# Reading a nanobody interface on a bacterial ACT domain protein

The target is a bacterial protein containing an ACT domain, a fold often involved in sensing small molecules. The binding site lies mostly across its β-strands and neighbouring loops.

Target sequence: MKLKQISVFLENRPGVLAELTTLLGEGGVNIRALSIAESRDFGVVRMIVPDPASAAALLGEKGYSIQVVEVLAVEVADEPGGLAKALRALAEERLNVDYLYTFMNKLSENAVIVLRIDNLDFARSVLSKRGFRLLSQEDFSRL

Starting nanobody: EVQLVESGGGVVQPGGSLRLSCVASRIISSILAIAWYRQTPGNQRDWLATIDSSGRTMYADSVKGRFTVSRDNAKNTVYLQMNSLRPEDTALYYCRDIDGIYWGQGTLVTVSS

This is the structural model for those sequences.
């Protein structure tokens, strides 16, 4: 199953992130990866969770503005140049990465790169043919 | 990535009104939120207003009560209605996917006698 990211739009006011994470914790939602893009006035929280449908339903019920989007997760060696190899492979095929964030895969000790990218199916094919391990939604459900 | 194109700029007199358009290259409902910014020469871009995917709006204090952001999903368009315009509203205006990284060319608004 393709990997889903939940994006949450937040006003930039005191305590708003604590409120969000408290709600998710009370709802039993484990956050596997998280990235925050913020400005002075608002923020976007991007997260990978084991069950995106349940998390999205919980957040929607509480009035959060959310989007569920497809993203690509790529395992790379946790060493100098590991990230660069994956990004070069995509660039050679003229694929643009909108944004990325990283975390450590506890099981493999490798870094995982979550990519928001146009033409996701082609990007998956490019990286797979170049020998990169791609993670699915099921991989994040087991963690 | 979503390409957004600004239009509707022009020359207006103080106290006048203008409506800007931001047209998306794909279905706007797939965009978490769209924000309007403006920039005067030599300055950084200032945030003005945001409309999210559920239709909730936010405004900078400097434009609250004068500017209204809205959207029309059928046309893949976000609007910025600007009323009671002042000379200090003269700027290049941009719309942007808040989850994206690129800026368009903008649309120029000039408020002068």
């Amino acid at each position: 199953m393709k990997l889903k990211q939940i994006s949450v739009f937040l006003e930039n006011r005191p305590g708003v992130l604590a409120e969000l994470t408290t709600l998710l914790g009370e709802g039993g939602v484990n956050i596997r990866a998280l990235s925050i893009a913020e400005s002075r006035d608002f923020g976007v929280v991007r997260m990978i969770v084991p069950d995106p449908a349940s998390a999205a339903a919980l957040l929607g019920e509480k009035g959060y503005s959310i989007q569920v989007v497809e993203v690509l997760a790529v395992e790379v060696a946790d060493e100098p140049g590991g990230l660069a190899k994956a990004l070069r492979a995509l660039a050679e095929e003229r694929l643009n990465v909108d944004y990325l964030y990283t975390f450590m895969n506890k099981l493999s000790e490798n870094a995982v790169i979550v990519l928001r990218i146009d033409n996701l199916d082609f990007a998956r094919s490019v990286l797979s043919k170049r020998g990169f391990r791609l993670l699915s939604q099921e991989d994040f459900s087991r963690l | 990535e979503v390409q957004l194109v600004e239009s509707g700029g022009g020359v207006v007199q103080p106290g006048g009104s203008l409506r800007l358009s931001c047209v998306a290259s794909r279905i706007i409902s797939s965009i978490l939120a769209i924000a309007w910014y403006r920039q005067t020469p030599g300055n950084q871009r200032d945030w003005l207003a945001t409309i999210d995917s559920s239709g909730r709006t936010m405004y900078a204090d400097s434009v609250k009560g004068r500017f209204t952001v809205s959207r029309d999903n059928a046309k893949n368009t976000v609007y910025l209605q600007m009323n009671s315009l002042r000379p200090e509203d003269t700027a290049l205006y941009y719309c942007r996917d808040i989850d994206g990284i690129y800026w368009g060319q903008g649309t120029l608004v000039t408020v002068s006698s």

The site includes the target's aromatic Phe9 and Phe42, polar Ser7, Ser65 and Gln67, and charged Glu11 and Arg46. Numbering is sequential along each chain and follows no antibody scheme. All structures and outcomes here are computed, and none has been confirmed by experiment. Each variant is built from and compared with the incumbent, the best design so far. Mutations are always in the binder.

## R56V

Arg56 in CDR2 only grazes the target's Phe9 and Gly63. Is binding predicted to be better after R56V, or not?

Prediction: Not. It's worse. The model finds no reliable placement for the variant. Such faint contacts do not explain the loss, though a short, greasy valine may suit this peripheral position poorly.

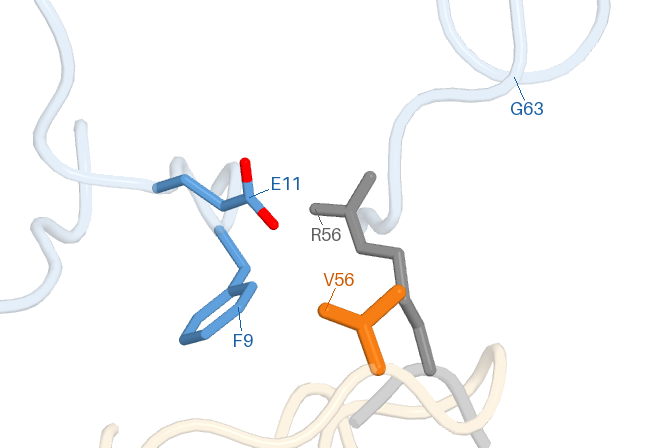
R56V near target Phe9, Glu11 and Gly63, with the old side chain gray, the new one orange and target residues blue. Each close-up shows one of several predicted models, with close polar atoms joined by dashes; some don't hold up in repeat predictions, and the text doesn't count them.

## M58Q

Met58 in CDR2 rests against the target's Phe9 and Glu11. Is the M58Q variant expected to lose affinity?

Prediction: Yes, affinity is lost, and no dependable bound arrangement emerges. Glutamine is about as long as methionine, so its polar tip is the likelier problem beside the Phe9 ring.

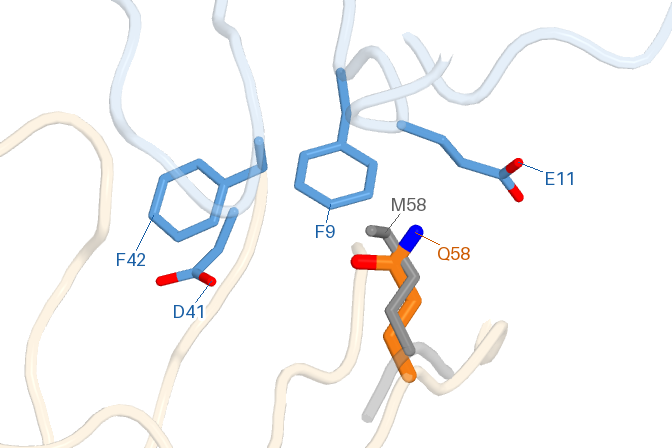
M58Q with target Phe9, Glu11, Asp41 and Phe42.

## S54R

Ser54 in CDR2 just brushes the target's Ser65. After S54R, how well does the modelled nanobody bind?

Prediction: Probably far better than before. Arg54 hydrogen-bonds to the backbone of target Gly60 and Tyr64 and lies against Gly63. Its length and hydrogen-bond donors seem to reach backbone oxygens that serine cannot. This apparently outweighs the lost hydrogen bonds from binder Ser53 to target Ser65 and from binder Asp99 to target Tyr99. The variant becomes the incumbent.

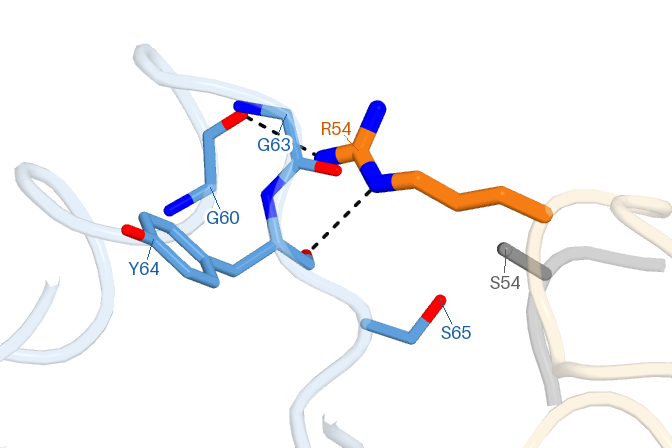
S54R with target Gly60, Gly63, Tyr64 and Ser65.

## M58N

In the new incumbent, Met58 still leans on the target's Phe9 and Glu11. Does M58N improve predicted binding, or not?

Prediction: Not. It's far worse. Asn58 leaves both partners and only skims target Asp41. Like glutamine, it puts an amide where nonpolar packing seems to be needed, and it is shorter too.

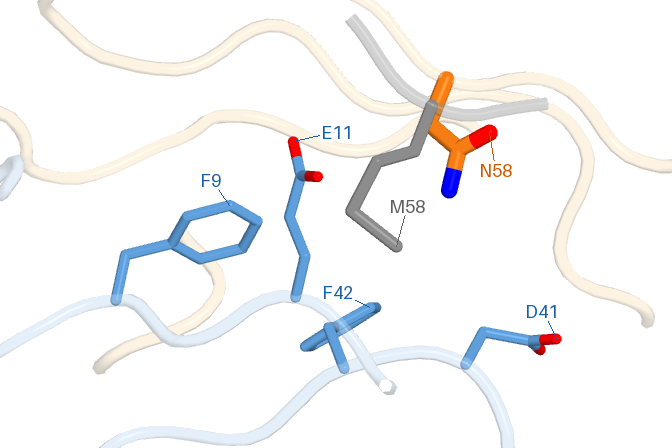
M58N with target Phe9, Glu11, Asp41 and Phe42.

## I98L and D99Q

In CDR3, Ile98 contacts the target's Phe9, Phe42 and Val44, while Asp99 hydrogen-bonds to target Ser7 and forms a salt bridge with Arg46. Is the I98L/D99Q variant expected to lose affinity?

Prediction: No, it gains a great deal and becomes the incumbent. Leu98 keeps both phenylalanines but leaves Val44. Gln99 gives up the salt bridge, hydrogen-bonds to target Ser7 and Tyr99, makes a backbone hydrogen bond with Arg46, and sits against Gln67 and Val69. Binder Leu32 also gains backbone hydrogen bonds with target Ser65 and Gln67. A longer, neutral side chain at 99 may seat the nanobody better, but the gain cannot be assigned to either mutation alone.

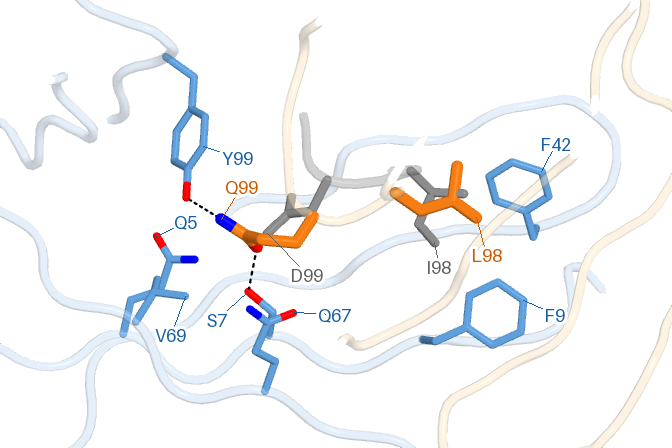
I98L and D99Q with target Ser7, Phe9, Phe42, Gln67, Val69 and Tyr99.

## M58L

Met58 now touches the target's Phe9, Glu11 and Asp41. After M58L, how well does the modelled nanobody bind?

Prediction: Probably about as well as before. Leu58 retains Phe9 and Glu11 and loses only Asp41. Set beside the two amides, this suggests that hydrophobic character matters more than methionine itself. The incumbent keeps Met58.

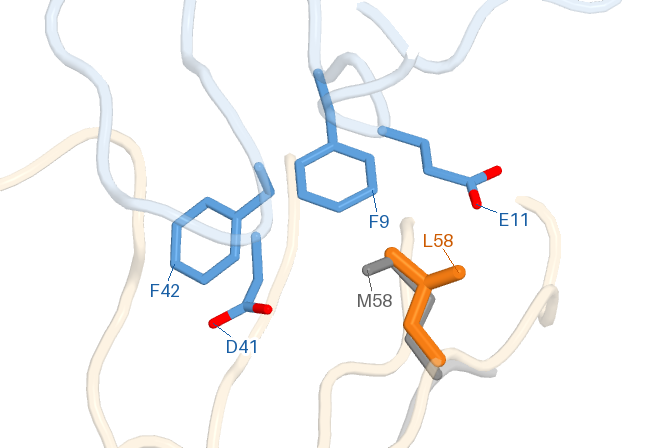
M58L with target Phe9, Glu11, Asp41 and Phe42.

## L98F

The binder's Leu98 nestles against target Phe9 and Phe42. Is binding predicted to be better after L98F, or not?

Prediction: Not. It's much worse. Phe98 touches Phe42 and Val44 but loses Phe9, and binder Leu32 loses its backbone hydrogen bonds with target Ser65 and Gln67. The rigid ring probably fits poorly enough to disturb CDR1 as well.

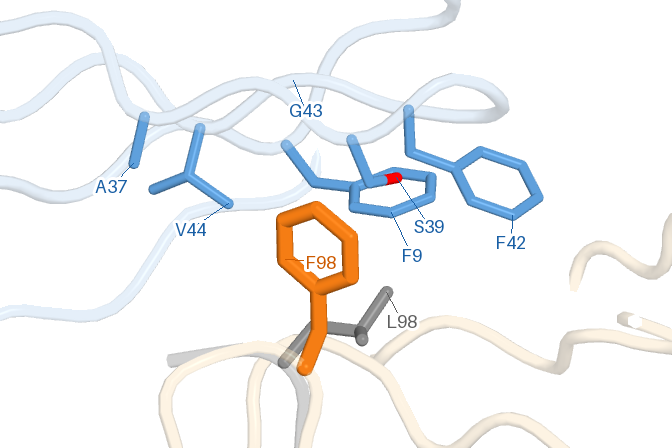
L98F with target Phe9, Phe42 and Val44.

## Q99A

The binder's Gln99 hydrogen-bonds with target Ser7, Tyr99 and Arg46 and contacts Gln67 and Val69. Is the Q99A variant expected to lose affinity?

Prediction: Yes, affinity is lost. Ala99 keeps only the backbone hydrogen bond with Arg46, and binder Leu32 loses its backbone bond with target Gln67. The glutamine side chain therefore appears to contribute through both its amide and its packing.

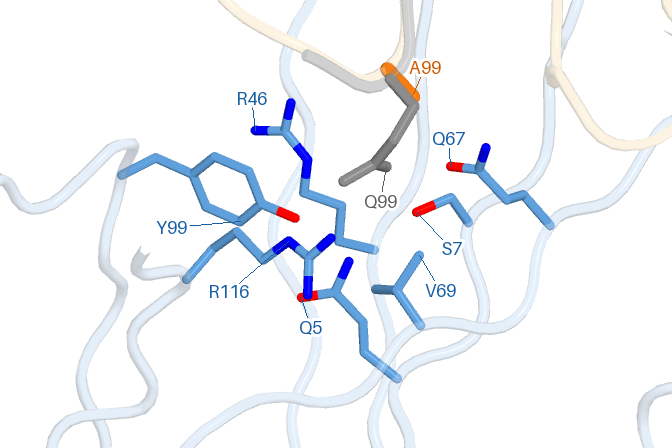
Q99A with target Ser7, Arg46, Gln67, Val69 and Tyr99.

## D52L

Asp52 in CDR2 lies against the target's Phe9 and Ser65. After D52L, how well does the modelled nanobody bind?

Prediction: Probably far less well than before. The variant has no convincing docked position. Although Phe9 is close, this spot may need a compact polar group, either to face Ser65 or to support the CDR2 loop.

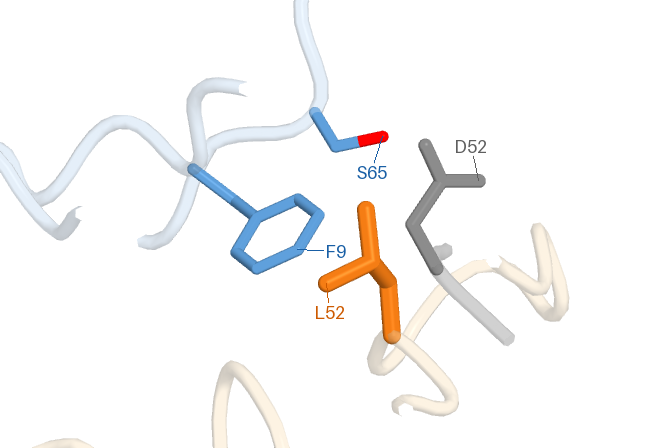
D52L with target Phe9 and Ser65.

## Q99W

The incumbent's Gln99 sits among target Ser7, Arg46, Gln67, Val69 and Tyr99. Does Q99W improve predicted binding, or not?

Prediction: Not. It's far worse, and the model cannot settle on a complex. Tryptophan is probably too bulky, and it cannot reproduce the amide's hydrogen bonding. With alanine, this points to a need for a slender polar side chain.

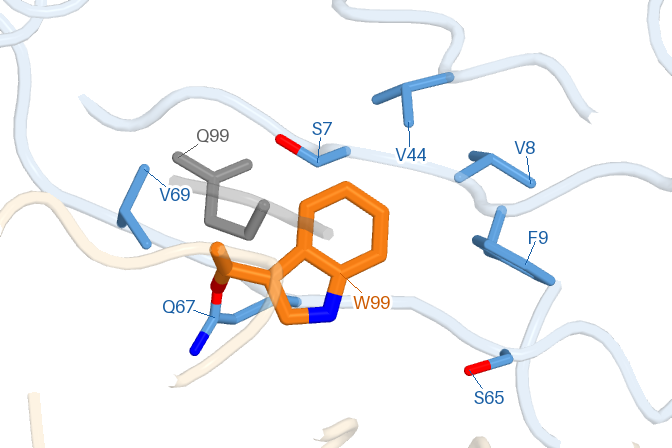
Q99W with target Ser7, Val44, Gln67 and Val69.

## D52N and M58L

In CDR2, Asp52 contacts target Phe9 and Ser65, and Met58 contacts Phe9, Glu11 and Asp41. Is the D52N/M58L variant expected to lose affinity?

Prediction: No, affinity is roughly preserved. Asn52 keeps the same partners, and Leu58 keeps Phe9 and Glu11. Binder Arg56 trades a hydrogen bond to the target's Gly63 backbone for a salt bridge with Glu11. Since M58L alone makes little difference, position 52 seems able to do without its charge if it stays small and polar. Neither mutation is carried forward.

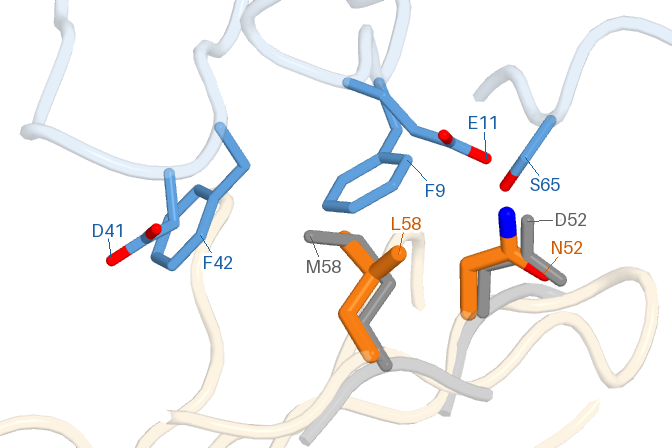
D52N and M58L with target Phe9, Glu11, Asp41, Phe42 and Ser65.

## T50I

Thr50 in CDR2 touches the target's Phe9. After T50I, how well does the modelled nanobody bind?

Prediction: Probably better than before. Ile50 reaches both Phe9 and Phe42, and the binder's framework Trp47 gains a hydrogen bond to target Asp41. Isoleucine keeps threonine's branched shape but replaces the hydroxyl with more hydrocarbon, which likely suits the aromatic patch. This variant becomes the incumbent.

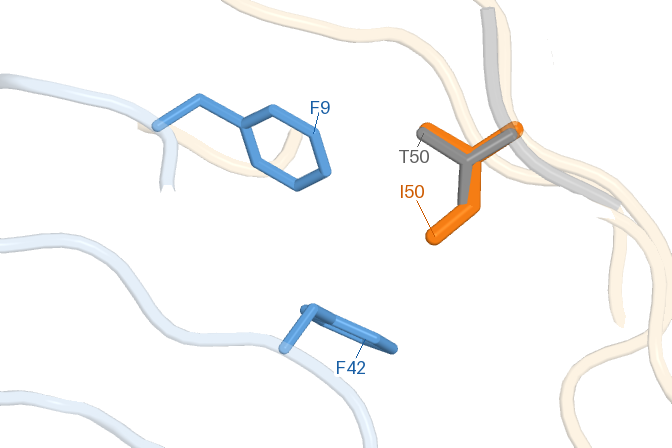
T50I with target Phe9 and Phe42.

## D97H and I101R

In CDR3, Asp97 makes only glancing contact with target Gln67, and Ile101 rests on target Asp98. Is binding predicted to be better after D97H and I101R, or not?

Prediction: Not. It's much worse, with no trustworthy binding geometry. Arginine might seem a natural partner for target Asp98, but either mutation could upset the shape of CDR3, and their effects cannot be separated.

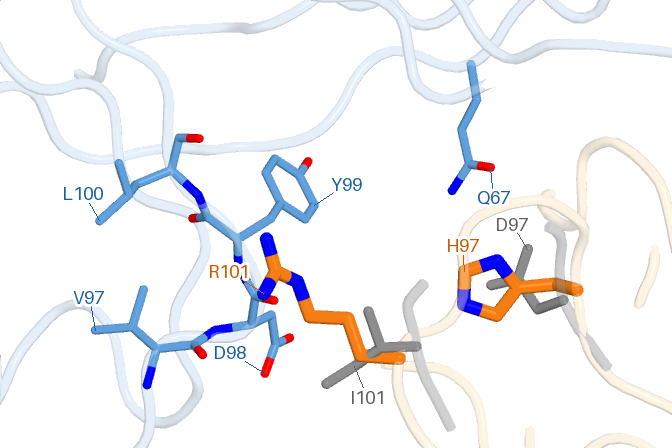
Overlay of D97H and I101R with target Gln67, Asp98 and Tyr99.

## L32G

Leu32 in CDR1 contacts the target's Ser7, Val8, Phe9, Val44, Ile66 and Gln67, and makes backbone hydrogen bonds with Ser65 and Gln67. Is the L32G variant expected to lose affinity?

Prediction: Yes, a great deal is lost. Gly32 scarcely reaches Gln67, and the nanobody shifts on the target. Binder Ala33 picks up contacts with Gln67, but these do not compensate. Leucine appears to be a hydrophobic anchor that also holds the neighbouring backbone in place.

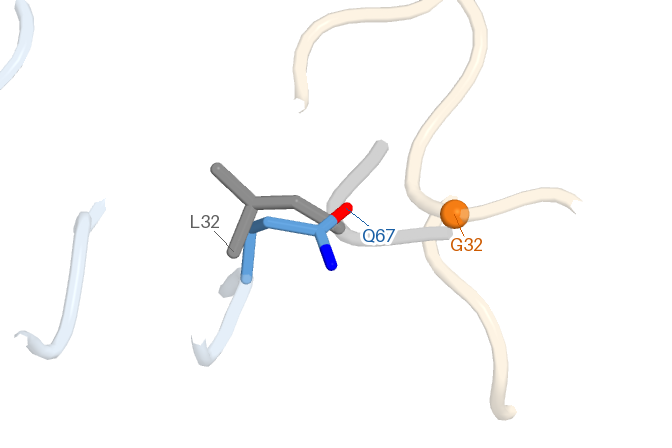
Overlay of L32G with target Gln67.

## D52F and I101E

The binder's Asp52 meets target Phe9 and Ser65, while its Ile101 meets target Asp98. After D52F and I101E, how well does the modelled nanobody bind?

Prediction: Probably far less well than before. No credible complex is found. Phe52 may repeat the problem seen with leucine, and Glu101 may be repelled by target Asp98, but neither is tested alone.

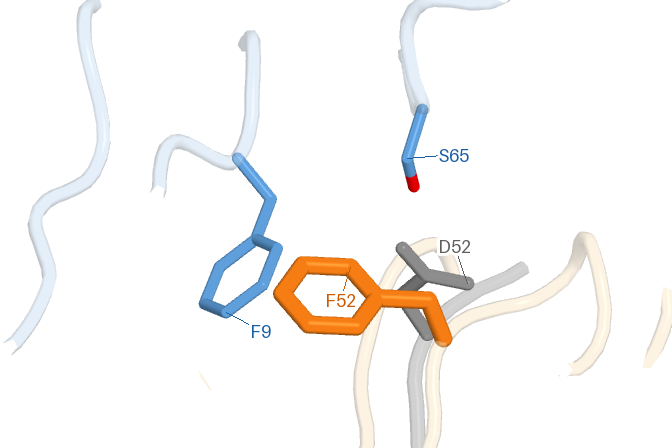
Overlay of D52F with target Phe9 and Ser65.

## R56I and L98W

Arg56 in CDR2 has no consistent target partner, while Leu98 in CDR3 contacts target Phe9 and Phe42. Do R56I and L98W improve predicted binding, or not?

Prediction: Not. It's far worse, and the variant's placement is uncertain. The mutations echo R56V and L98F, each unfavorable alone. Crowding by tryptophan is plausible, but either change or both could be responsible.

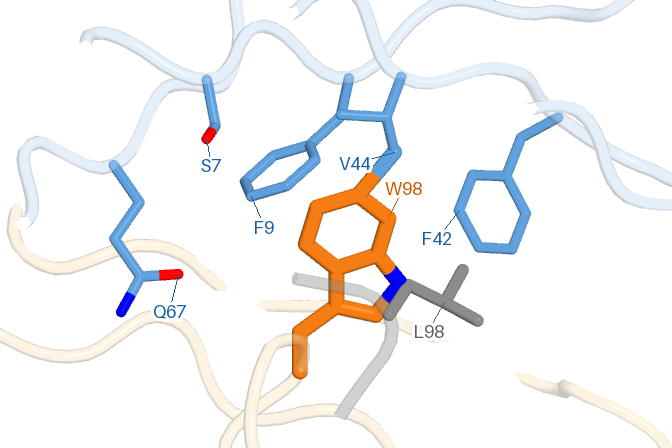
L98W with target Ser7, Phe9, Phe42, Val44 and Gln67.

## What this target wants from a binder

The best design overall carries T50I, S54R, I98L and D99Q, and is predicted to bind far better than the starting nanobody.

Final nanobody: EVQLVESGGGVVQPGGSLRLSCVASRIISSILAIAWYRQTPGNQRDWLAIIDSRGRTMYADSVKGRFTVSRDNAKNTVYLQMNSLRPEDTALYYCRDLQGIYWGQGTLVTVSS

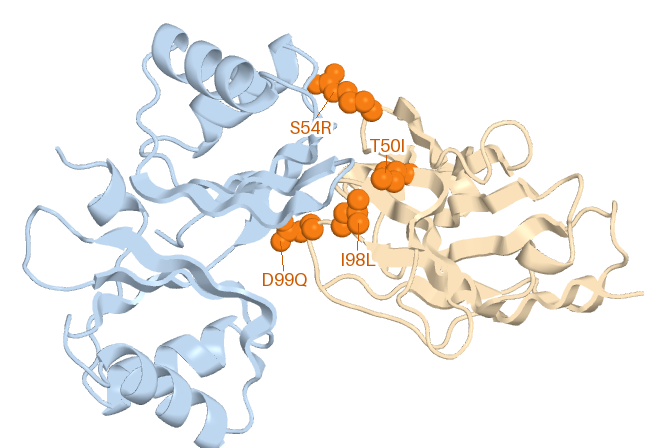
The final complex, with the target pale blue, the binder pale orange and side chains that differ from the start as orange spheres.

The predictions favor aliphatic side chains around the target's Phe9 and Phe42. Binder Leu32 anchors CDR1, Ile50 and Leu98 meet both rings, and methionine or leucine at 58 covers Phe9. Framework Trp47 adds contact with target Asp41 and Phe42.

Around that core, they favor polar groups of the right length. Binder Arg54 reaches the backbone of target Gly60 and Tyr64, Gln99 links target Ser7 and Tyr99, and a compact aspartate or asparagine at 52 sits beside target Ser65.

In the binder, they disfavor glycine at 32, amides at 58, leucine at 52, valine at 56, phenylalanine at 98, and alanine or tryptophan at 99. Changes at 97 and 101 appear only in unfavorable pairs, so their individual needs remain unresolved.